A histidine, flanked in the chain by an aspartate and a tyrosine, marks the loop-built site considered here on the target, the bacterial guanyl-specific ribonuclease Sa. The binder is a nanobody of 114 residues.

Target sequence: MSLSSLPVEAQTAQRLIHAGGPFPYSKDGIVFGNRERLLPRHPRGYYREYTVQTPGSRDRGARRIVCGGQQATAPEACYYTDDHYASFRLIAQ

Starting binder: QVQLVESGGGLVQVGGSLRLSCVVSGSIFDPYRVGWYRQAPGKRREMVADISGDGDTYYAGSVKGRFTISRDNAKKTSYLQMNNVKPEDTGVYYCRLIGRTSYWGQGTQVTVSS

Predicted complex (target, then binder):
């Protein structure tokens, strides 16, 4: 799934991830455990999650980007979910 | 094999309360996120709430503040407490065990009458 085909809010979140913030929510950038193993298996700490804004919503909504890698601002891969971690699609660069 | 059985559905008056249960048999339960979904006639199935293995919760905006999701890992059961129900809450409620293979229950009907 190409980045340009995602909502503009996801594109904004991707830019903030590469910039290292600032992020709108306190939970942005925390470790994502991948407990359901929906993403490729990696040691704990490899994945971090970020909120993707839902227009008109007062809360974090269901949209997220999860990125994995050794450096948070240079992720090896990022994945988009719009159903609160129930499914993911790889973001093509 | 893994089975999910929902129960607790039925007729409820506007403003009333109802508690749904989802019992999981024949599988591991603890690491998996449990989701509750609903489908009204003629509509797509929509997520209502979910809960992680650690107990972290999420609610759709339409039910936030009225519904509470919980889980009891020892009983392999998730609960959906529905309070202050509205006519738009009418539908078939499904539970889902979210993983590489997702498992769905058969659903339980909730009908909100005025």
């Amino acid at each position: 799934m190409s980045l340009s085909s995602l909502p503009v809010e996801a594109q904004t979140a991707q830019r903030l991830i590469h910039a290292g913030g600032p992020f709108p929510y306190s939970k942005d950038g925390i470790v994502f455990g991948n407990r359901e193993r929906l993403l490729p298996r990696h040691p704990r700490g490899y994945y971090r999650e970020y909120t993707v804004q839902t227009p008109g919503s007062r809360d974090r909504g269901a949209r997220r980007i999860v990125c994995g890698g050794q450096q948070a601002t240079a992720p090896e891969a990022c994945y988009y979910t719009d159903d609160h971690y129930a499914s993911f699609r790889l973001i093509a660069q | 094999q893994v089975q999910l059985v929902e129960s607790g559905g039925g007729l409820v008056q506007v403003g009333g309360s109802l508690r749904l249960s989802c019992v999981v048999s024949g599988s591991i339960f603890d690491p998996y996120r449990v989701g509750w979904y609903r489908q009204a006639p003629g509509k797509r199935r929509e997520m209502v709430a979910d809960i992680s293995g650690d107990g972290d919760t999420y609610y759709a905006g339409s039910v936030k503040g009225r519904f509470t999701i919980s889980r009891d890992n020892a009983k392999k059961t998730s609960y959906l407490q529905m309070n202050n129900v509205k006519p738009e809450d009418t539908g078939v409620y499904y539970c889902r065990l979210i993983g590489r293979t997702s498992y769905w229950g058969q659903g339980t009907q909730v009908t909100v009458s005025s």

Nothing here rests on a binding measurement: structures and outcomes alike are predictions. Each candidate is made from, and compared with, the best design so far, called the template. Substitutions are always in the binder, and numbering runs sequentially along each chain rather than following an antibody scheme.

## Candidate 1: Y58L

The binder's Tyr58, in CDR2, lies against Gly61, Ala62 and His84 of the target. In the Y58L variant, the predicted hold on the target is far weaker, and the template stays. No reliable binding arrangement emerges. Leucine is hydrophobic but branched, so it may fit this surface less well than a flat ring.

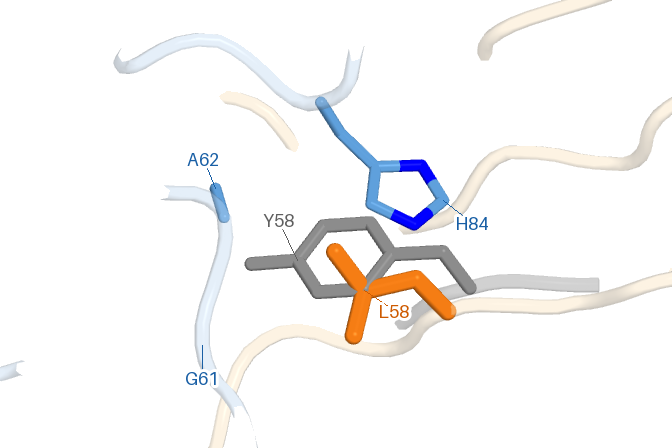
Y58L beside target Gly61, Ala62 and His84, with the old side chain gray, the new one orange and the target's residues blue. The close-ups each come from a single predicted structure, whose polar contacts are dashed; the text follows the consensus of the predictions, so the two can differ.

## Candidate 2: Y58Q/G99A

The same tyrosine becomes glutamine, while CDR3's Gly99, which grazes target Glu36 and Leu38, becomes alanine. The binding outlook is likely very negative, and neither change is kept. Again the binder finds no dependable placement. Losing the ring is the natural suspect, though the alanine may contribute.

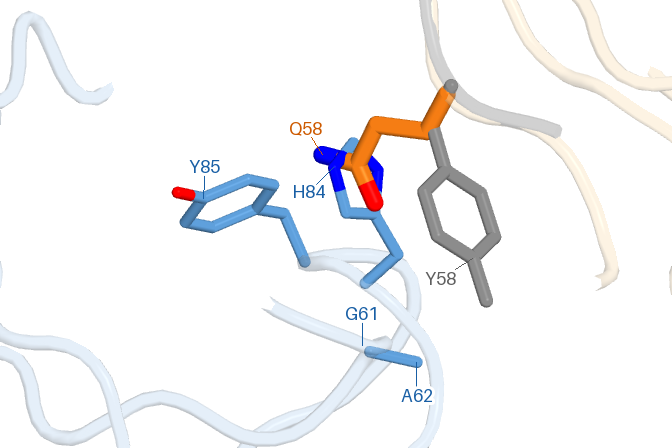
Y58Q, laid onto the template's pose, near target Gly61, Ala62, His84 and Tyr85.

## Candidate 3: R33K

Arg33 in the binder's CDR1 rests on target Glu36 and Tyr85, with a backbone hydrogen bond to Glu36. When you put R33K into the binder, predicted affinity falls sharply, so arginine stays. The modelled complex becomes uncertain. Since lysine keeps the positive charge, arginine's reach and flat guanidinium group probably matter too.

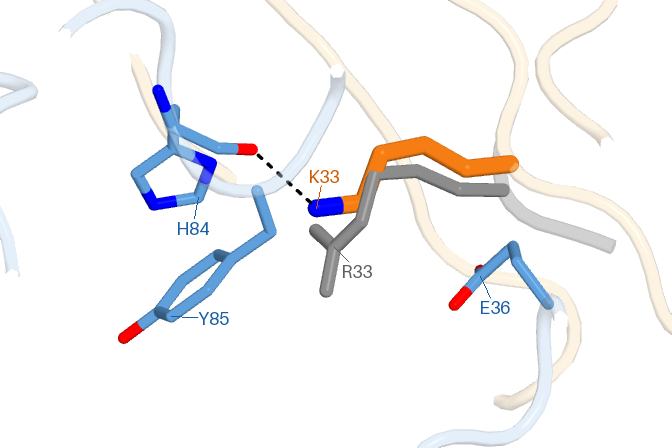
R33K with target Glu36, His84 and Tyr85.

## Candidate 4: T57N/I98V

The binder's Thr57, in CDR2, has no lasting target contact, while Ile98, in CDR3, touches target Ala86. In the T57N/I98V variant, the predicted hold is stronger, and this becomes the template.

Val98 still meets Ala86, and Asn57 brushes target His84. Elsewhere, binder Arg33 gains a hydrogen bond to His84, and framework Met47 settles against target Asp83. The smaller valine may allow closer seating, but the two substitutions cannot be credited separately.

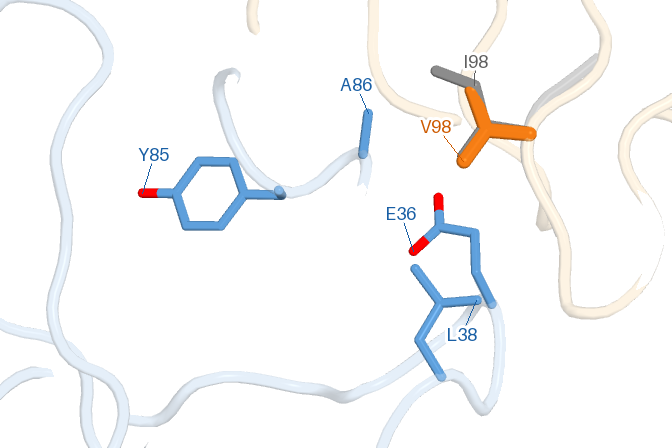
I98V among target Glu36, Leu38, Tyr85 and Ala86.

## Candidate 5: V34I/G99F/T101R

Binder Val34 in CDR1 and Thr101 in CDR3 make no regular contact, and Gly99 only skims target Glu36 and Leu38. The binding outlook is likely very positive, and all three changes enter the template.

Phe99 lies against target Glu36 and Arg37, Arg101 just reaches Leu38, and Ile34 stays off the interface. Binder Arg33 trades its backbone hydrogen bond to Glu36 for a salt bridge, Arg96 pairs with target Asp83, and Met47 reaches target His84. Binder Tyr32 loses its contact with Glu36, and Asp56 its salt bridge to target Lys27. A ring covering surface that glycine left bare is a plausible explanation, though no substitution is tested alone.

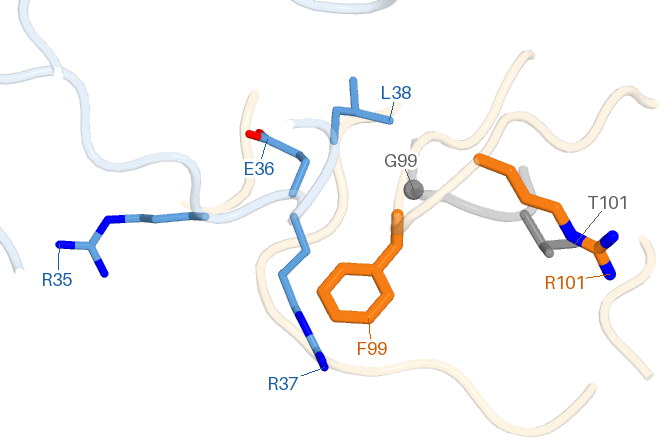
G99F and T101R beside target Arg35, Glu36, Arg37 and Leu38.

## Candidate 6: F29S

Phe29, in the binder's CDR1, does not consistently touch the target. With F29S in place, predicted affinity rises, and the serine is carried forward. Ser29 makes no lasting contact either, so the interface does not explain the gain. An effect on the loop's shape is one possibility.

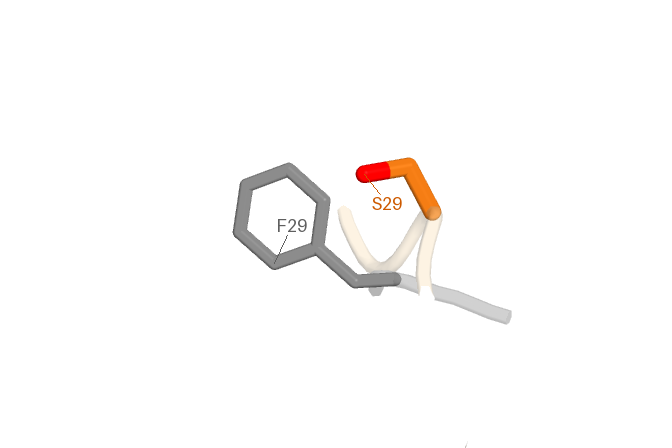
F29S, with no target residue close enough to be drawn.

## Candidate 7: V98L

The binder's Val98 now sits against target Leu38 and Ala86. In the V98L variant, the predicted hold is weaker, and valine remains.

Leucine touches the same residues, but other contacts disappear: binder Arg33 with target Ala86, Met47 with His84, and Arg96's salt bridge with Asp83. The longer side chain may prop the surfaces apart, which shows why it pays to look beyond the substituted residue.

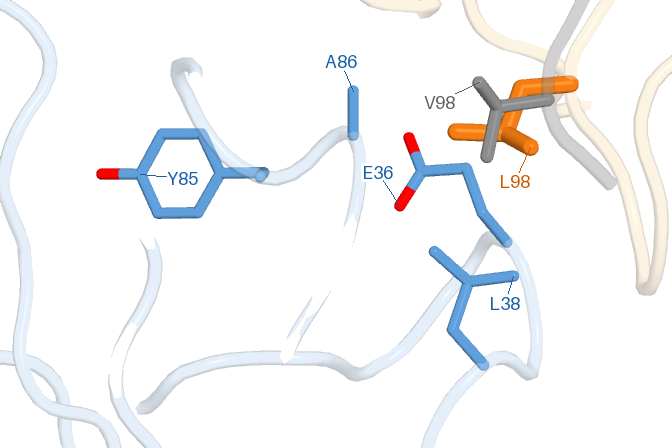
V98L among target Glu36, Leu38, Tyr85 and Ala86.

## Candidate 8: S102Q

Ser102, in the binder's CDR3, makes glancing contact with target Ala86. The binding outlook for S102Q is likely negative, so the template is unchanged. Gln102 does add a hydrogen bond to the Ala86 backbone, and the contacts leave the decline unexplained. Such a bond may not repay the cost of shedding water and immobilizing a flexible side chain.

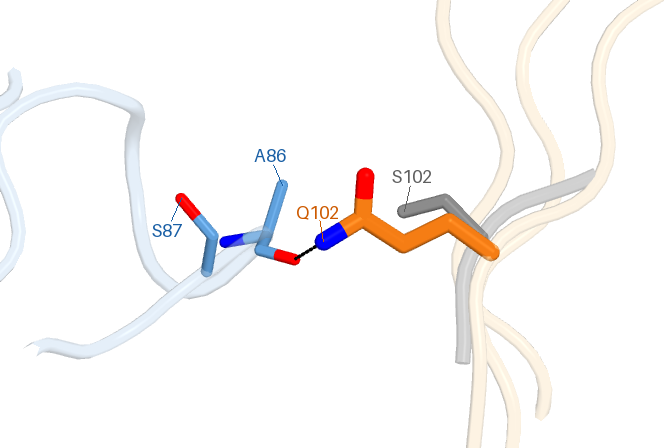
S102Q near target Ala86 and Ser87.

## Candidate 9: R33T/D54P

Binder Arg33 now touches target Glu36, Tyr85 and Ala86, with a salt bridge to Glu36 and a hydrogen bond to His84. Asp54, in CDR2, forms a salt bridge with target Arg35. When you introduce R33T/D54P, predicted affinity drops steeply, and the pair is discarded.

The binder shifts position. Thr33 touches and hydrogen-bonds to Glu36 alone, while Pro54 hardly reaches Arg35. Both charge pairs and the link between target loops are gone, and any of these losses could matter.

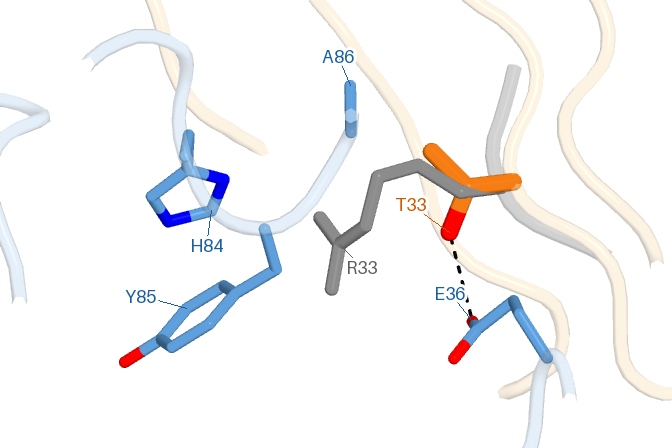
R33T with target Glu36, His84, Tyr85 and Ala86.

## Candidate 10: R101P

The binder's Arg101 only brushes target Leu38. In the R101P variant, the predicted hold is much weaker, and arginine is retained.

Pro101 loses that touch, and the contacts from binder Arg33 to target Ala86, Met47 to His84 and Arg96 to Asp83 go too. Proline restricts the backbone and lacks an amide hydrogen, so it probably distorts CDR3.

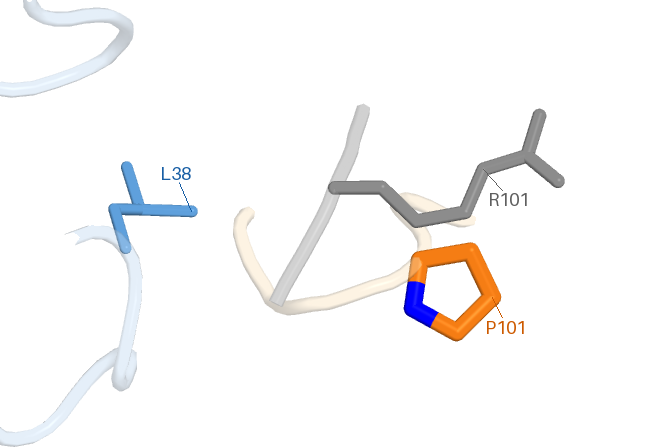
R101P near target Leu38.

## Candidate 11: F99N/R100N

Binder Phe99 covers target Glu36 and Arg37. Its neighbor Arg100 makes a backbone-to-backbone hydrogen bond with Glu36 and lies against Arg37, despite their like charges. The binding outlook for F99N/R100N is likely strongly negative, and the template stands.

Asn99 hydrogen-bonds to Arg37 and Asn100 keeps the backbone bond, but the close packing is lost, as is binder Arg33's contact with target Ala86. Short polar side chains seem unable to replace the surface the larger pair buries.

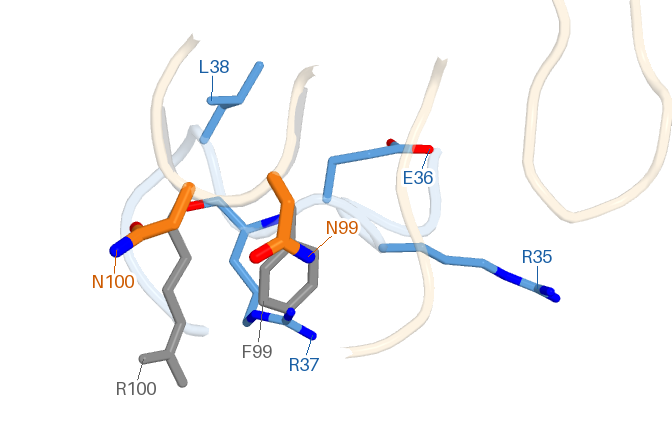
F99N and R100N beside target Arg35, Glu36, Arg37 and Leu38.

## Candidate 12: R100M

Here binder Arg100 changes alone, at its contact with target Glu36 and Arg37. When you put R100M into the binder, predicted affinity holds about level, and the template keeps arginine.

Methionine preserves both the backbone bond to Glu36 and the contact with Arg37. Removing the like-charge pairing brings no clear gain, suggesting that a long, flexible side chain matters more here than charge.

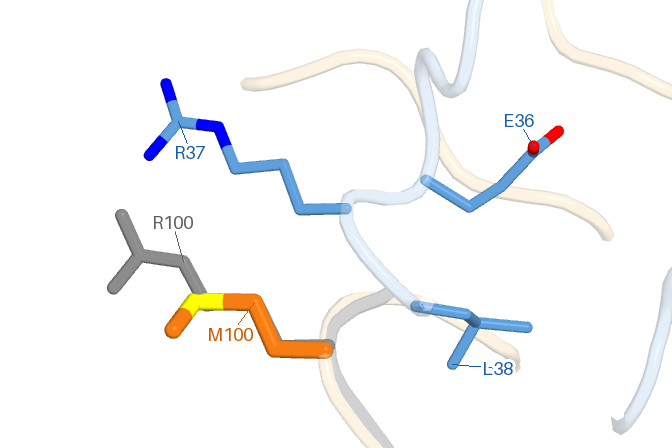
R100M beside target Glu36, Arg37 and Leu38.

## Candidate 13: R96K/R100Y

Binder Arg96, at the base of CDR3, pairs with target Asp83 and touches Ala86, while Arg100 leans on target Arg37. In the R96K/R100Y variant, the predicted hold is weaker, so neither is adopted.

Lys96 loses the salt bridge and only grazes Ala86. Tyr100 keeps the backbone bond to target Glu36 but leaves Arg37. Binder Met47 loses target His84, although Arg33 gains a hydrogen bond to that residue's backbone. Lysine may be too short to reach Asp83, but the tyrosine could share the blame.

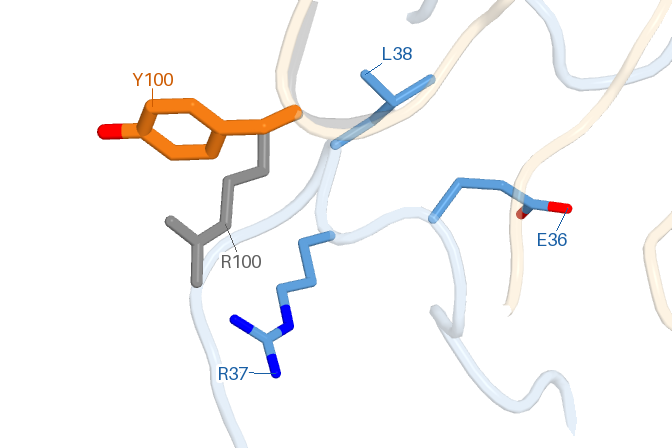
R100Y near target Glu36, Arg37 and Leu38.

## Candidate 14: D56S/V98K/F99Y

Binder Asp56, in CDR2, lightly touches target His84; Val98 meets Leu38 and Ala86; and Phe99 covers Glu36 and Arg37. The binding outlook is likely very negative, and all three changes are dropped. No trustworthy complex is predicted. Lys98 is the likeliest cause, since it brings a long, charged side chain to a snug hydrophobic contact, but it is not isolated.

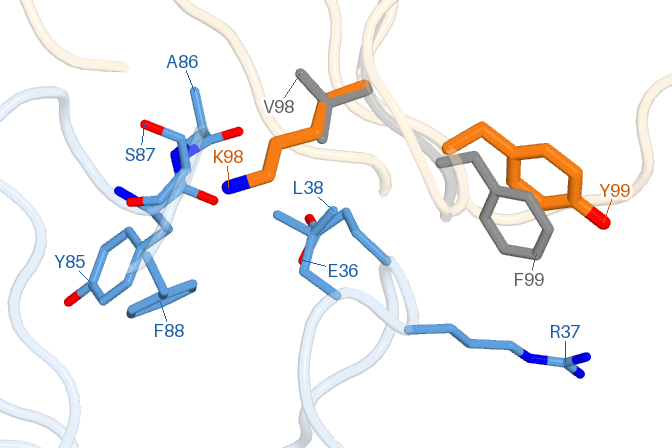
V98K and F99Y, laid onto the template's pose, with target Glu36, Arg37, Leu38, Tyr85, Ala86, Ser87 and Phe88.

## Candidate 15: D30S/F99Y

Asp30, in the binder's CDR1, forms a salt bridge with target Arg37, which Phe99 also touches along with Glu36. With D30S/F99Y, predicted affinity stays about the same, and the template is kept.

Ser30 loses contact, while Tyr99 maintains the ring's contacts and adds a hydrogen bond to Arg37. The effects may cancel, or both may be small. Tyrosine's acceptability here points further toward Lys98 as the previous candidate's problem.

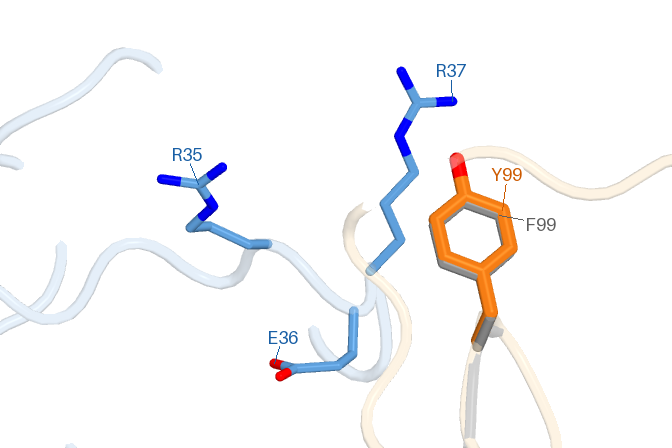
F99Y beside target Arg35, Glu36 and Arg37.

## Candidate 16: Y58D/R96Q

Binder Tyr58 rests on target Gly61, Ala62 and His84, and Arg96 engages Asp83 and Ala86. In the Y58D/R96Q variant, the predicted hold is far weaker, and the template is unchanged. The binder has no convincing placement. A ring and a charge pair disappear together, and candidate 1 suggests that losing the ring could be enough.

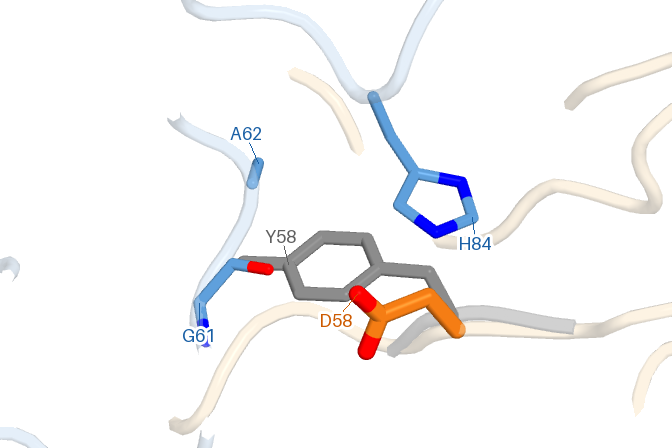
Y58D, laid onto the template's pose, near target Gly61, Ala62 and His84.

## Candidate 17: D30E/Y58P/R100L

Binder Asp30 and Arg100 both contact target Arg37, while Tyr58 occupies the patch around target Gly61, Ala62 and His84. The binding outlook is likely strongly negative, and none of the three is retained. The predicted arrangement is unreliable. Proline removes the aromatic ring and may bend the backbone, so little can be concluded about Glu30 or Leu100.

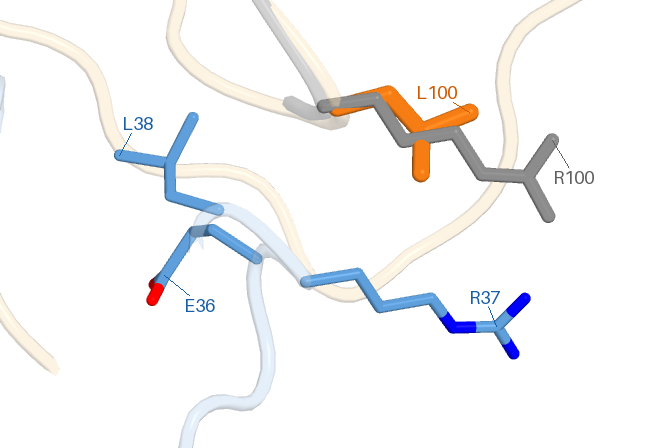
R100L near target Glu36, Arg37 and Leu38.

## Candidate 18: Y58F

This substitution removes only the hydroxyl from the binder ring lying on target Gly61, Ala62 and His84. When you put Y58F into the binder, predicted affinity is essentially unchanged, and tyrosine stays.

Phe58 touches the same residues, though binder Arg33 loses its contact with target Ala86. Set beside the leucine, glutamine, aspartate and proline variants, this suggests that the aromatic ring does the work.

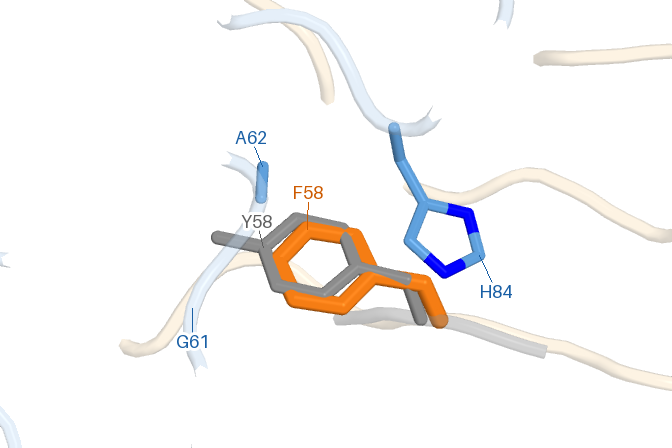
Y58F against target Gly61, Ala62 and His84.

## Candidate 19: D54E/V98F/S102G

Binder Asp54 pairs with target Arg35, Val98 fits against Leu38 and Ala86, and Ser102 grazes Ala86. In the D54E/V98F/S102G variant, the predicted hold is much weaker, and the template stays. No credible complex remains to inspect. Crowding by Phe98 would agree with the leucine result, though the other substitutions may contribute.

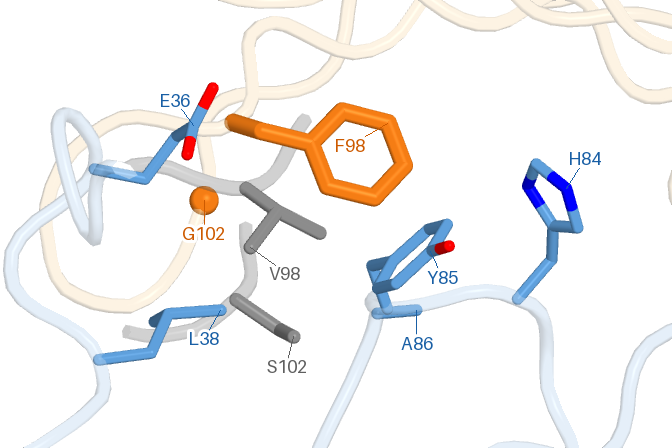
V98F and S102G near target Glu36, Leu38, His84, Tyr85 and Ala86.

## The resulting design

The best design overall is candidate 6, which carries F29S/V34I/T57N/I98V/G99F/T101R. Its predicted binding is far better than the starting binder's, and its interface is modelled with confidence.

Final binder: QVQLVESGGGLVQVGGSLRLSCVVSGSISDPYRIGWYRQAPGKRREMVADISGDGDNYYAGSVKGRFTISRDNAKKTSYLQMNNVKPEDTGVYYCRLVFRRSYWGQGTQVTVSS

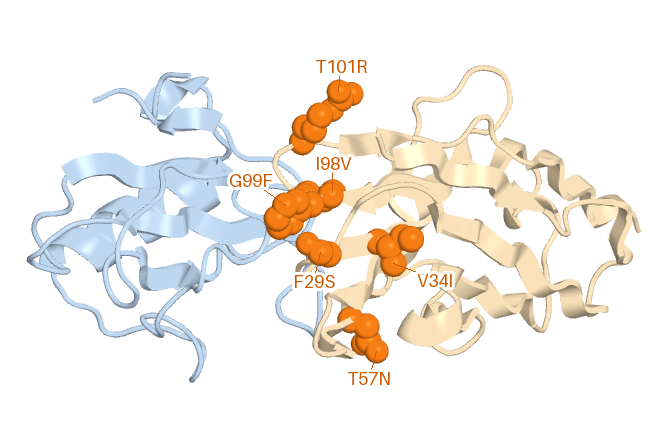
The whole final complex, with the target pale blue, the binder pale orange and side chains that differ from the start as orange spheres.

## What the target wants

Around target His84, the predictions favor an aromatic ring at binder position 58, either tyrosine or phenylalanine, that also covers Gly61 and Ala62. They favor arginine at binder position 33, linking Glu36 to the His84 loop, and, less certainly, at 96, facing Asp83. Binder Met47 and Asp50 also contact His84, and Lys64 pairs with target Asp59, though none of these is varied.

Along the target loop from Arg35 to Leu38, the favored binder has a small hydrophobic valine at 98, an aromatic ring at 99, and a long arginine or methionine at 100, whose backbone bonds to Glu36. Binder Asp54 and Asp30 complement target Arg35 and Arg37, although Asp30 appears replaceable alongside Tyr99. Serine is preferred to phenylalanine at binder position 29, despite making no steady contact.

The predictions argue against removing the ring at 58, lysine at 33, bulk or charge at 98, paired asparagines at 99 and 100, proline at 101 and glutamine at 102. In these models, keeping a close fit across the target's loops counts for more than adding an isolated hydrogen bond.